Biochemist: A phenylalanine on one helix of our target, the DUF6699 domain-containing protein from Kwoniella, sits among nonpolar and aromatic side chains of a 63-residue minibinder.

The target sequence is: MIKERFQPATSPKVEELHLLHATTGWSIRIANRLGVNITDVLTGIFDFFASPLYVDELGKMHPREQQYFEKRAQGFHDAFKGFRKSDALLGMTYFDGIKYDPDLVMRQVNYVATNVMVLSLAKC

The starting binder is: MKEIIVFIFRLEDVNLPDGEFEERDEEFELETPAGYIIVVDLVAKFRNKETDTIFYIFKLRLL

This is the structural model for those sequences.
Amino acid sequence: MIKERFQPATSPKVEELHLLHATTGWSIRIANRLGVNITDVLTGIFDFFASPLYVDELGKMHPREQQYFEKRAQGFHDAFKGFRKSDALLGMTYFDGIKYDPDLVMRQVNYVATNVMVLSLAKC
Amino acid sequence: MKEIIVFIFRLEDVNLPDGEFEERDEEFELETPAGYIIVVDLVAKFRNKETDTIFYIFKLRLL
Repeated sequence: MIKERFQPATSPKVEELHLLHATTGWSIRIANRLGVNITDVLTGIFDFFASPLYVDELGKMHPREQQYFEKRAQGFHDAFKGFRKSDALLGMTYFDGIKYDPDLVMRQVNYVATNVMVLSLAKC
Repeated sequence: MKEIIVFIFRLEDVNLPDGEFEERDEEFELETPAGYIIVVDLVAKFRNKETDTIFYIFKLRLL
């Protein structure tokens, strides 16, 4: 068992961590009353992007992205099963890190807090 | 308590400050709250000598 996965993700500990993905404008809320740990971060990111992509979220996308999803929906079995939020990443599906970037956060959401960080994703 | 930052990098792309670097190359499974079984690699541990801050470098692929 790897002990590092239970280390606190921040110092000092926080009960709530928000990850801003600037490319999509999405925010991921990660919470643990005992303090957010590394496992909470990794599983929280995974589950968020594995969750369904709703119709209203599709409508807010750039037309080129919508065309991609429409072609995919015409795809035989993928359309039947629906889309995940990770499908909106257009292949940028590797976790690349989190960082504290208050200037970027202020530009994106007009608010800064020490428990709001930026999520970075990359292609394999 | 030192700040812990979770991230994945290609090691050749990382410009680490002066510190202690330990390659780990350890693979492990996690079960997520939504019920997925995922595979994560712990690639490295880095201790920043100046700030005494510990960083862990993980690799994780999304669906």

Structural biologist: That is target Phe46, met by binder Tyr36, Ile38, Leu62 and Leu63. All structures and binding effects here are computed, and none has been tested experimentally. Each variant is compared with the parent sequence, meaning the best binder so far.

Biochemist: Classify the effect of the binder substitution Phe7→Val on binding: increased, decreased or unchanged?

Structural biologist: Predicted to be about unchanged. In the binder's N-terminal loop, Phe7 rests against target Gly97. Valine touches target Phe95 and forms a backbone hydrogen bond with Gly97, but binder Ile8 loses its own Phe95 contact, so the changes may cancel. The parent sequence stays.

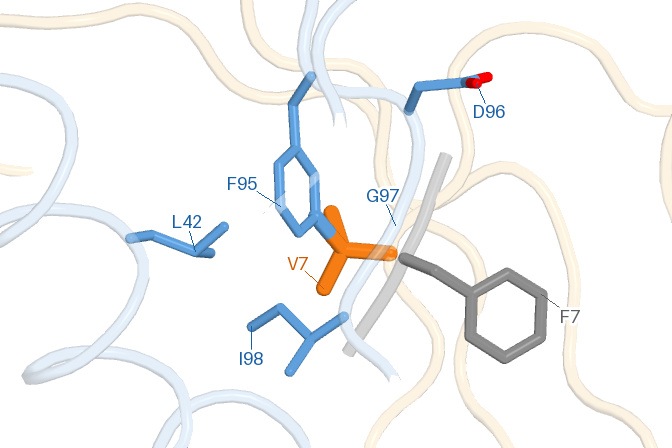
Phe7→Val, with the old side chain gray, the new one orange, and target residues including Phe95 and Gly97 blue. In every panel, a dashed line is a polar contact in that particular model; the text goes by what most predictions agree on, which may be fewer bonds.

Biochemist: If Phe7→Leu/Leu42→Phe were the only difference from the parent sequence, would binding remain the same?

Structural biologist: Yes, roughly, by prediction, so neither is kept. Leu7 only grazes the target strand from Phe95 to Ile98. On the binder's third strand, Phe42 retains leucine's contact with target Glu4 and also reaches target Ile2.

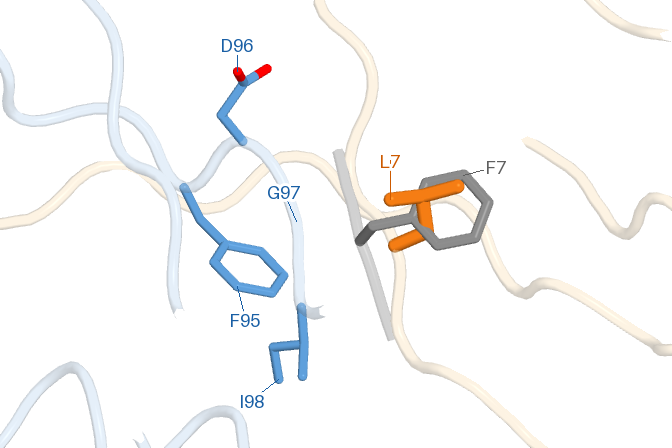
Phe7→Leu beside target Phe95, Asp96, Gly97 and Ile98.

Biochemist: Does Phe28→Lys tend to improve or spoil binding?

Structural biologist: It seems to do neither in the models, and is left out. This second-strand position trades target Arg5 for target Met1 while still touching Ile2. Binder Leu30 also loses contact with target Thr39 and Leu42, without evident cost.

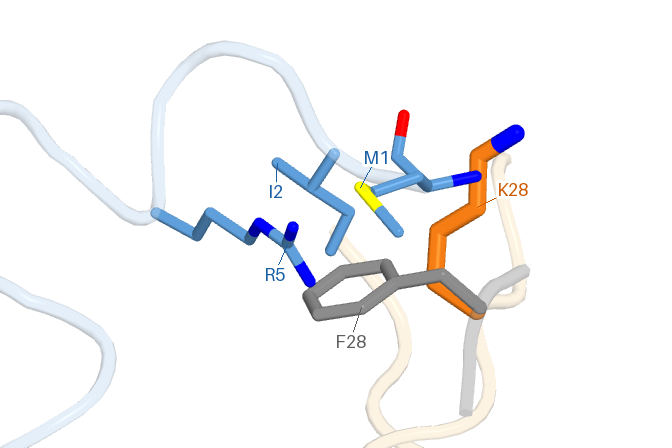
Phe28→Lys with target Met1, Ile2 and Arg5.

Biochemist: Compared with the parent sequence, does the Phe58→Leu variant have improved binding?

Structural biologist: No, predicted binding is on a par, so Phe58 stays. From the binder's fourth strand, its ring touches target Ile38 and Leu42. Leucine reaches only the latter, suggesting that a smaller hydrophobic group can suffice here.

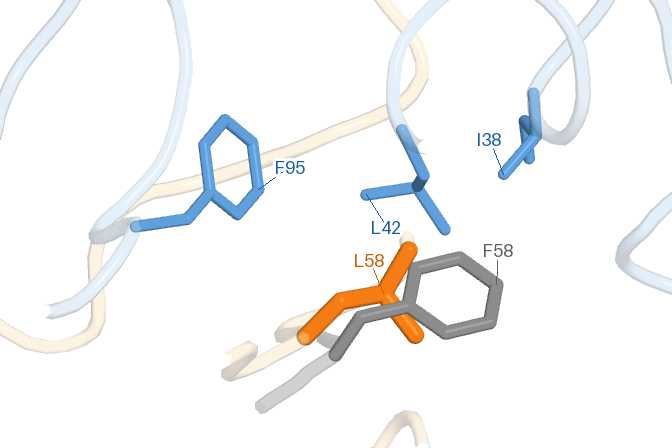
Phe58→Leu with target Ile38, Leu42 and Phe95.

Biochemist: Say whether Thr32→Tyr raises binding.

Structural biologist: It doesn't; it lowers predicted binding sharply and is rejected. Thr32, on the binder's second strand, lies against target Thr43 and Asp47 and hydrogen-bonds to the aspartate. The variant cannot be placed reliably. Tyrosine has a hydroxyl too, but its ring is probably too bulky so close to the target helix.

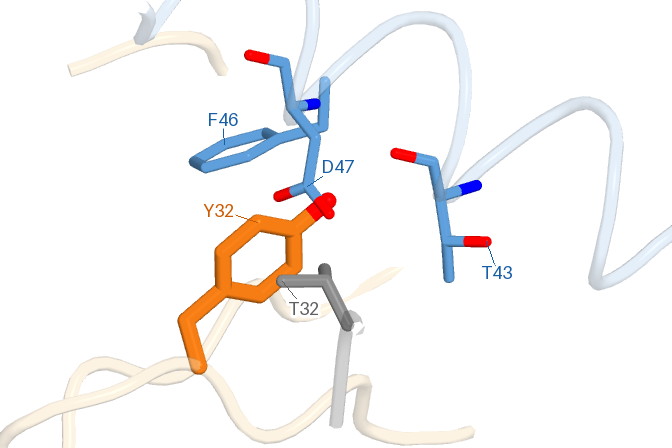
Thr32→Tyr laid onto the parent's pose, with target Thr43, Phe46 and Asp47.

Biochemist: Does Ile8→Met/Pro33→Tyr weaken the interaction?

Structural biologist: Yes, the modeled interaction weakens, and both are dropped. Binder Ile8 contacts target Phe95 and Asp96, which methionine only brushes. Binder Pro33 hardly meets the target, while tyrosine's backbone hydrogen-bonds to target Asp47. Lost packing or a floppier loop without proline could be responsible.

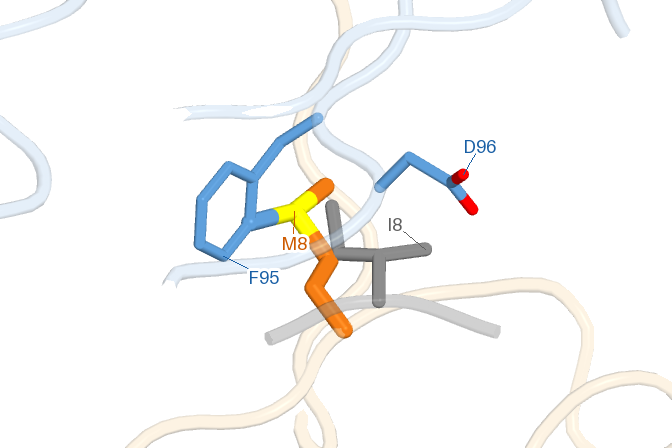
Ile8→Met beside target Phe95 and Asp96.

Biochemist: How would you classify the effect of Leu42→Asp/Phe58→Met/Leu63→Val on binding?

Structural biologist: Greatly decreased, by prediction, so the parent sequence stands. There, binder Leu42 touches target Glu4, binder Phe58 meets target Ile38 and Leu42, and the binder's terminal Leu63 contacts target Phe46, Ala50 and Arg84. The variant has no dependable placement. Aspartate might repel Glu4 and valine might be too short, but no single substitution can be blamed.

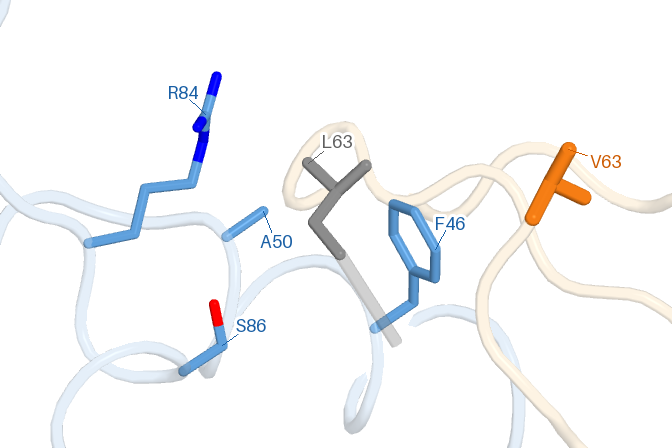
Leu63→Val laid onto the parent's pose, with target Phe46, Ala50, Arg84 and Ser86.

Biochemist: With Glu26→Trp/Leu30→Val/Arg61→Leu as the only difference, would binding remain the same?

Structural biologist: No, it is expected to fall steeply, and none is retained. Trp26 removes a negative charge near target Glu4 and touches target Ile2. However, binder Leu30 spans target Thr39, Leu42 and Thr43, whereas valine reaches only Thr43. Leu61 lacks arginine's hydrogen bond to target Tyr94, and binder Leu63 loses its backbone bond to target Ser86. Together, these losses plausibly outweigh the relief.

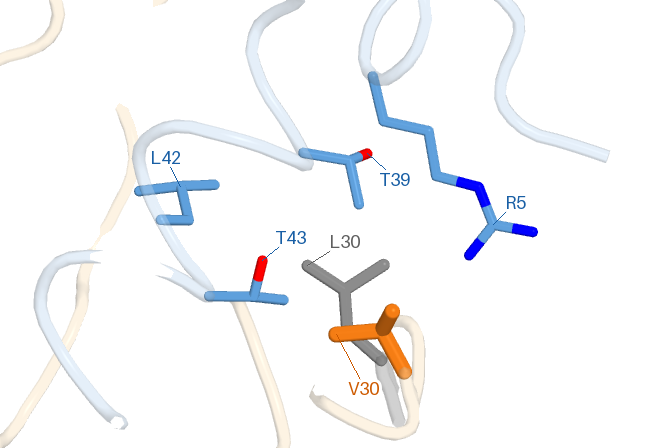
Leu30→Val with target Thr39, Leu42 and Thr43.

Biochemist: Does Phe7→Tyr/Glu29→Tyr/Tyr56→His tend to help or harm binding?

Structural biologist: Neither, the predictions suggest, so the parent sequence remains. Tyr7 lies along the target loop at Gln7, Ala9, Thr10 and Ser11, pairing backbones with Ala9. Perhaps offsetting that, binder position 29 loses its backbone hydrogen bond to target Arg5, and His56 keeps target Glu4 but gives up Gln7 and Ile38.

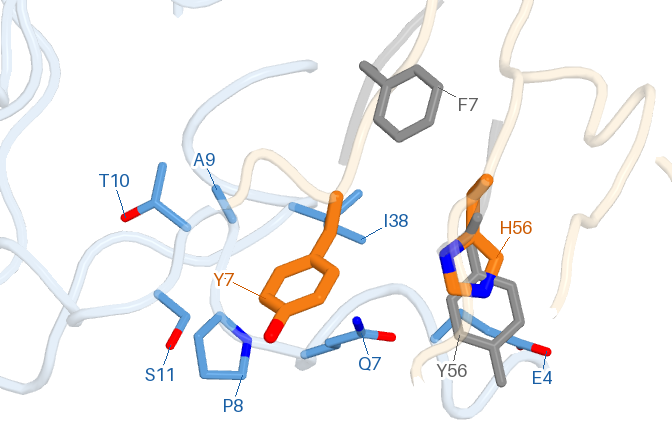
Phe7→Tyr/Tyr56→His, with the old binder laid onto the new pose, near target Glu4, Gln7, Ala9 and Ile38.

Biochemist: Against the parent sequence, has binding improved with Glu26→Ala/Glu29→Ala/Leu30→Phe?

Structural biologist: No, computed binding has declined severely, and the variant is discarded. These second-strand positions originally lie by target Glu4, Arg5 and the helix around Leu42, respectively. Phenylalanine may crowd that helix, but the new arrangement is too uncertain to separate its effect from those of the alanines.

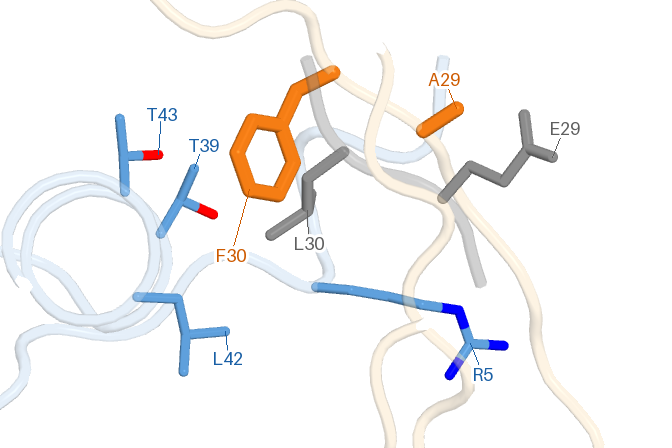
Leu30→Phe/Glu29→Ala with target Arg5, Thr39, Leu42 and Thr43.

Biochemist: Say whether Phe9→Tyr/Glu27→Tyr/Leu60→Lys raises binding.

Structural biologist: It doesn't; predicted binding drops a long way, and nothing carries forward. Binder Phe9 and Glu27 have little contact to lose, but Leu60 sits against target Leu42 and pairs backbones with target Phe95. Placing a charge on that hydrophobic patch is a plausible cause, though no trustworthy complex emerges to support it.

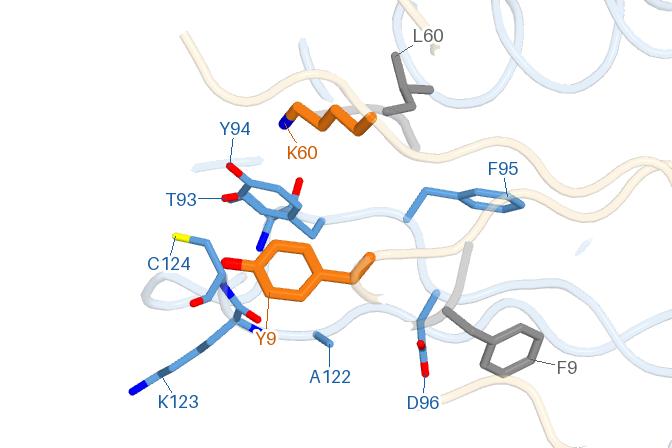
Leu60→Lys/Phe9→Tyr laid onto the parent's pose, with target Tyr94, Phe95 and Asp96.

Biochemist: Does Val6→Ile/Ile8→His weaken the interaction?

Structural biologist: No, the modeled interaction is essentially unaffected, and the parent sequence stays. Both loop positions still touch target Phe95. Position 6 loses target Ile38 and its backbone bond to Ile98, while position 8 loses target Asp96. The contacts don't explain why this costs so little.

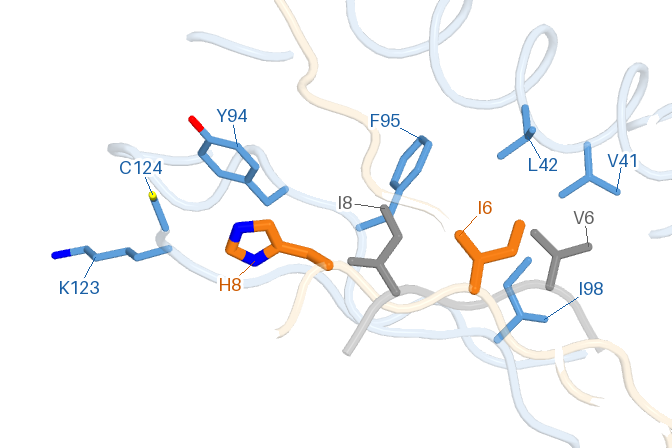
Val6→Ile/Ile8→His with target Val41, Leu42, Phe95 and Ile98.

Biochemist: Classify binding with Val6→Pro/Phe7→Leu: increased, decreased or unchanged?

Structural biologist: Increased, by prediction, and this becomes the parent sequence. The binder loop shifts. Val6 touches target Ile38 and Phe95, whereas Pro6 lies against target Ile98, Lys99 and Met117, without valine's backbone bond. Leu7 leaves target Gly97 for Ala9, Thr10 and Ser11, pairing backbones with Ala9, and binder Ile4 gains target Val14 and Asn115. Leu7 lacks these contacts in the earlier variant that keeps Val6, so proline's restricted backbone may favor this arrangement, but the credit belongs to the pair.

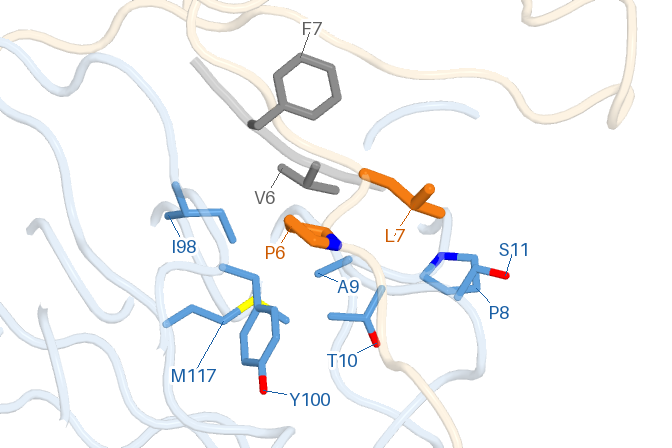
Val6→Pro/Phe7→Leu, with the old binder laid onto the new pose, near target Ala9, Thr10, Ser11, Ile98 and Met117.

Biochemist: If Leu7→Glu/Leu30→Ile/Phe58→Trp were the only difference from that parent sequence, would binding remain the same?

Structural biologist: No, it is predicted to decrease, so these are dropped. Glu7 keeps the bond to target Ala9 but loses Ser11, and Ile30 loses target Leu42 and Thr43. Trp58 adds target Glu4 and Arg5, while neighboring binder Tyr56 loses target Gln7 and Ile38. As with valine at position 30, branching near the backbone may fit the target helix poorly, although neither substitution is tested alone.

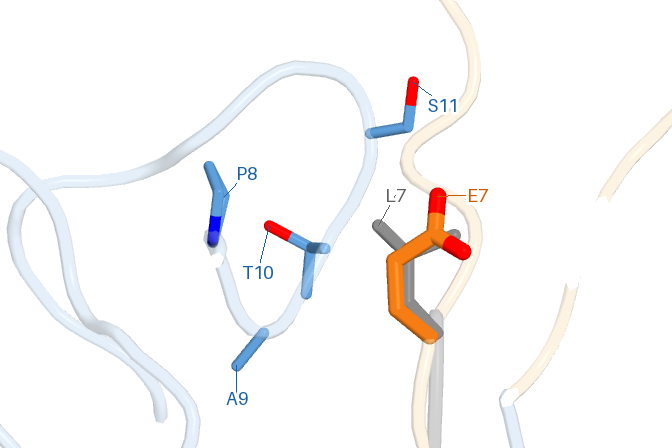
Leu7→Glu with target Pro8, Ala9, Thr10 and Ser11.

Biochemist: Does Leu42→Phe tend to improve or spoil binding?

Structural biologist: It tends to improve predicted binding, and it joins the parent sequence. The larger ring keeps target Glu4 and reaches target Ile2, probably covering more nonpolar surface. Binder Leu60 gains target Phe95, though binder Leu30 loses target Arg5 and binder Lys59 loses a salt bridge to target Asp96. The same ring contacts bring no gain alongside Phe7→Leu in the starting binder, so the benefit may depend on the rearranged loop.

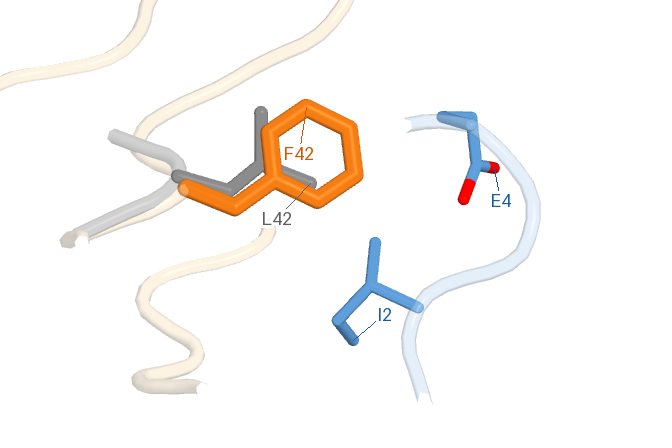
Leu42→Phe beside target Ile2 and Glu4.

Biochemist: Compared with the parent sequence, does Ile8→Leu/Leu60→Phe/Leu63→Pro have improved binding?

Structural biologist: Yes, modeled binding has improved, and all three are kept. Leu8 retains the contacts isoleucine now has with target Ile38, Val41 and Phe95, and adds a backbone bond to Ile98. Phe60 preserves leucine's contacts and extends to target Ile45. Pro63 keeps target Phe46 and the backbone bond to Ser86 while gaining Phe49 and Ala50. Binder Lys59 recovers its salt bridge, and target Phe46 gains binder Thr32 but loses binder Leu62. Fuller hydrophobic coverage may explain the gain, but the individual shares are unknown.

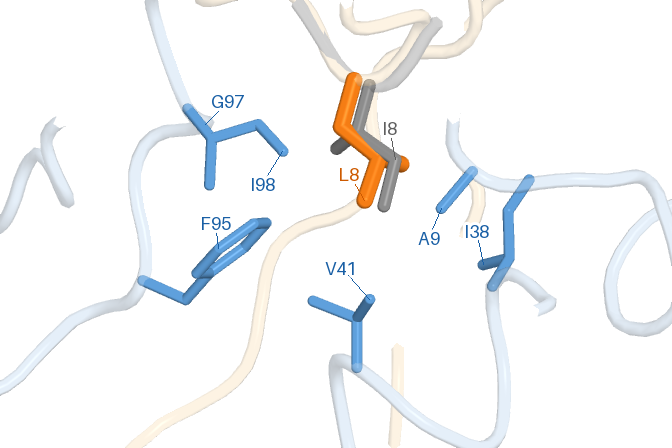
Ile8→Leu with target Ile38, Val41, Phe95 and Ile98.

Biochemist: Which design is best overall?

Structural biologist: That one, carrying Val6→Pro/Phe7→Leu/Ile8→Leu/Leu42→Phe/Leu60→Phe/Leu63→Pro. It is predicted to bind far better than the starting binder, with a confidently modeled interface.

Its sequence is: MKEIIPLLFRLEDVNLPDGEFEERDEEFELETPAGYIIVVDFVAKFRNKETDTIFYIFKFRLP

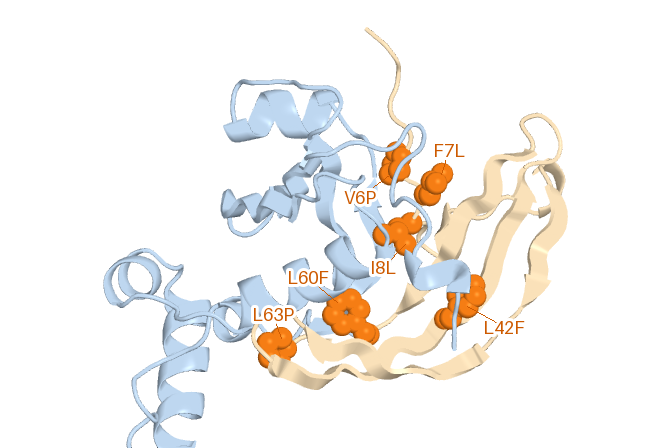
The whole final complex, with the target pale blue, the binder pale orange, and side chains that differ from the start as orange spheres.

Biochemist: What does this target want from a binder?

Structural biologist: The predictions favor hydrophobic cover for the target helix from Ile38 to Ala50, supplied by binder Leu8, Leu30, Tyr36, Ile38, Val40, Phe58, Phe60, Leu62 and Pro63. Leucine also serves at position 58. Beside that patch, they favor a small hydrogen-bonding threonine at binder position 32, facing target Asp47.

Backbone pairing secures the edges: binder Phe60 and Leu62 with target Phe95 and Thr93, and binder Leu7 and Leu8 with target Ala9 and Ile98. The binder's N-terminal loop tolerates several substitutions but fares better with Pro6 and Leu7 together. In that setting, phenylalanine at binder position 42 is favored against target Ile2.

The clearest thing to avoid is a bulky tyrosine at binder position 32. The predictions also caution against replacing Leu30 or putting charges at binder positions 42 and 60, though those warnings come only from variants with several substitutions.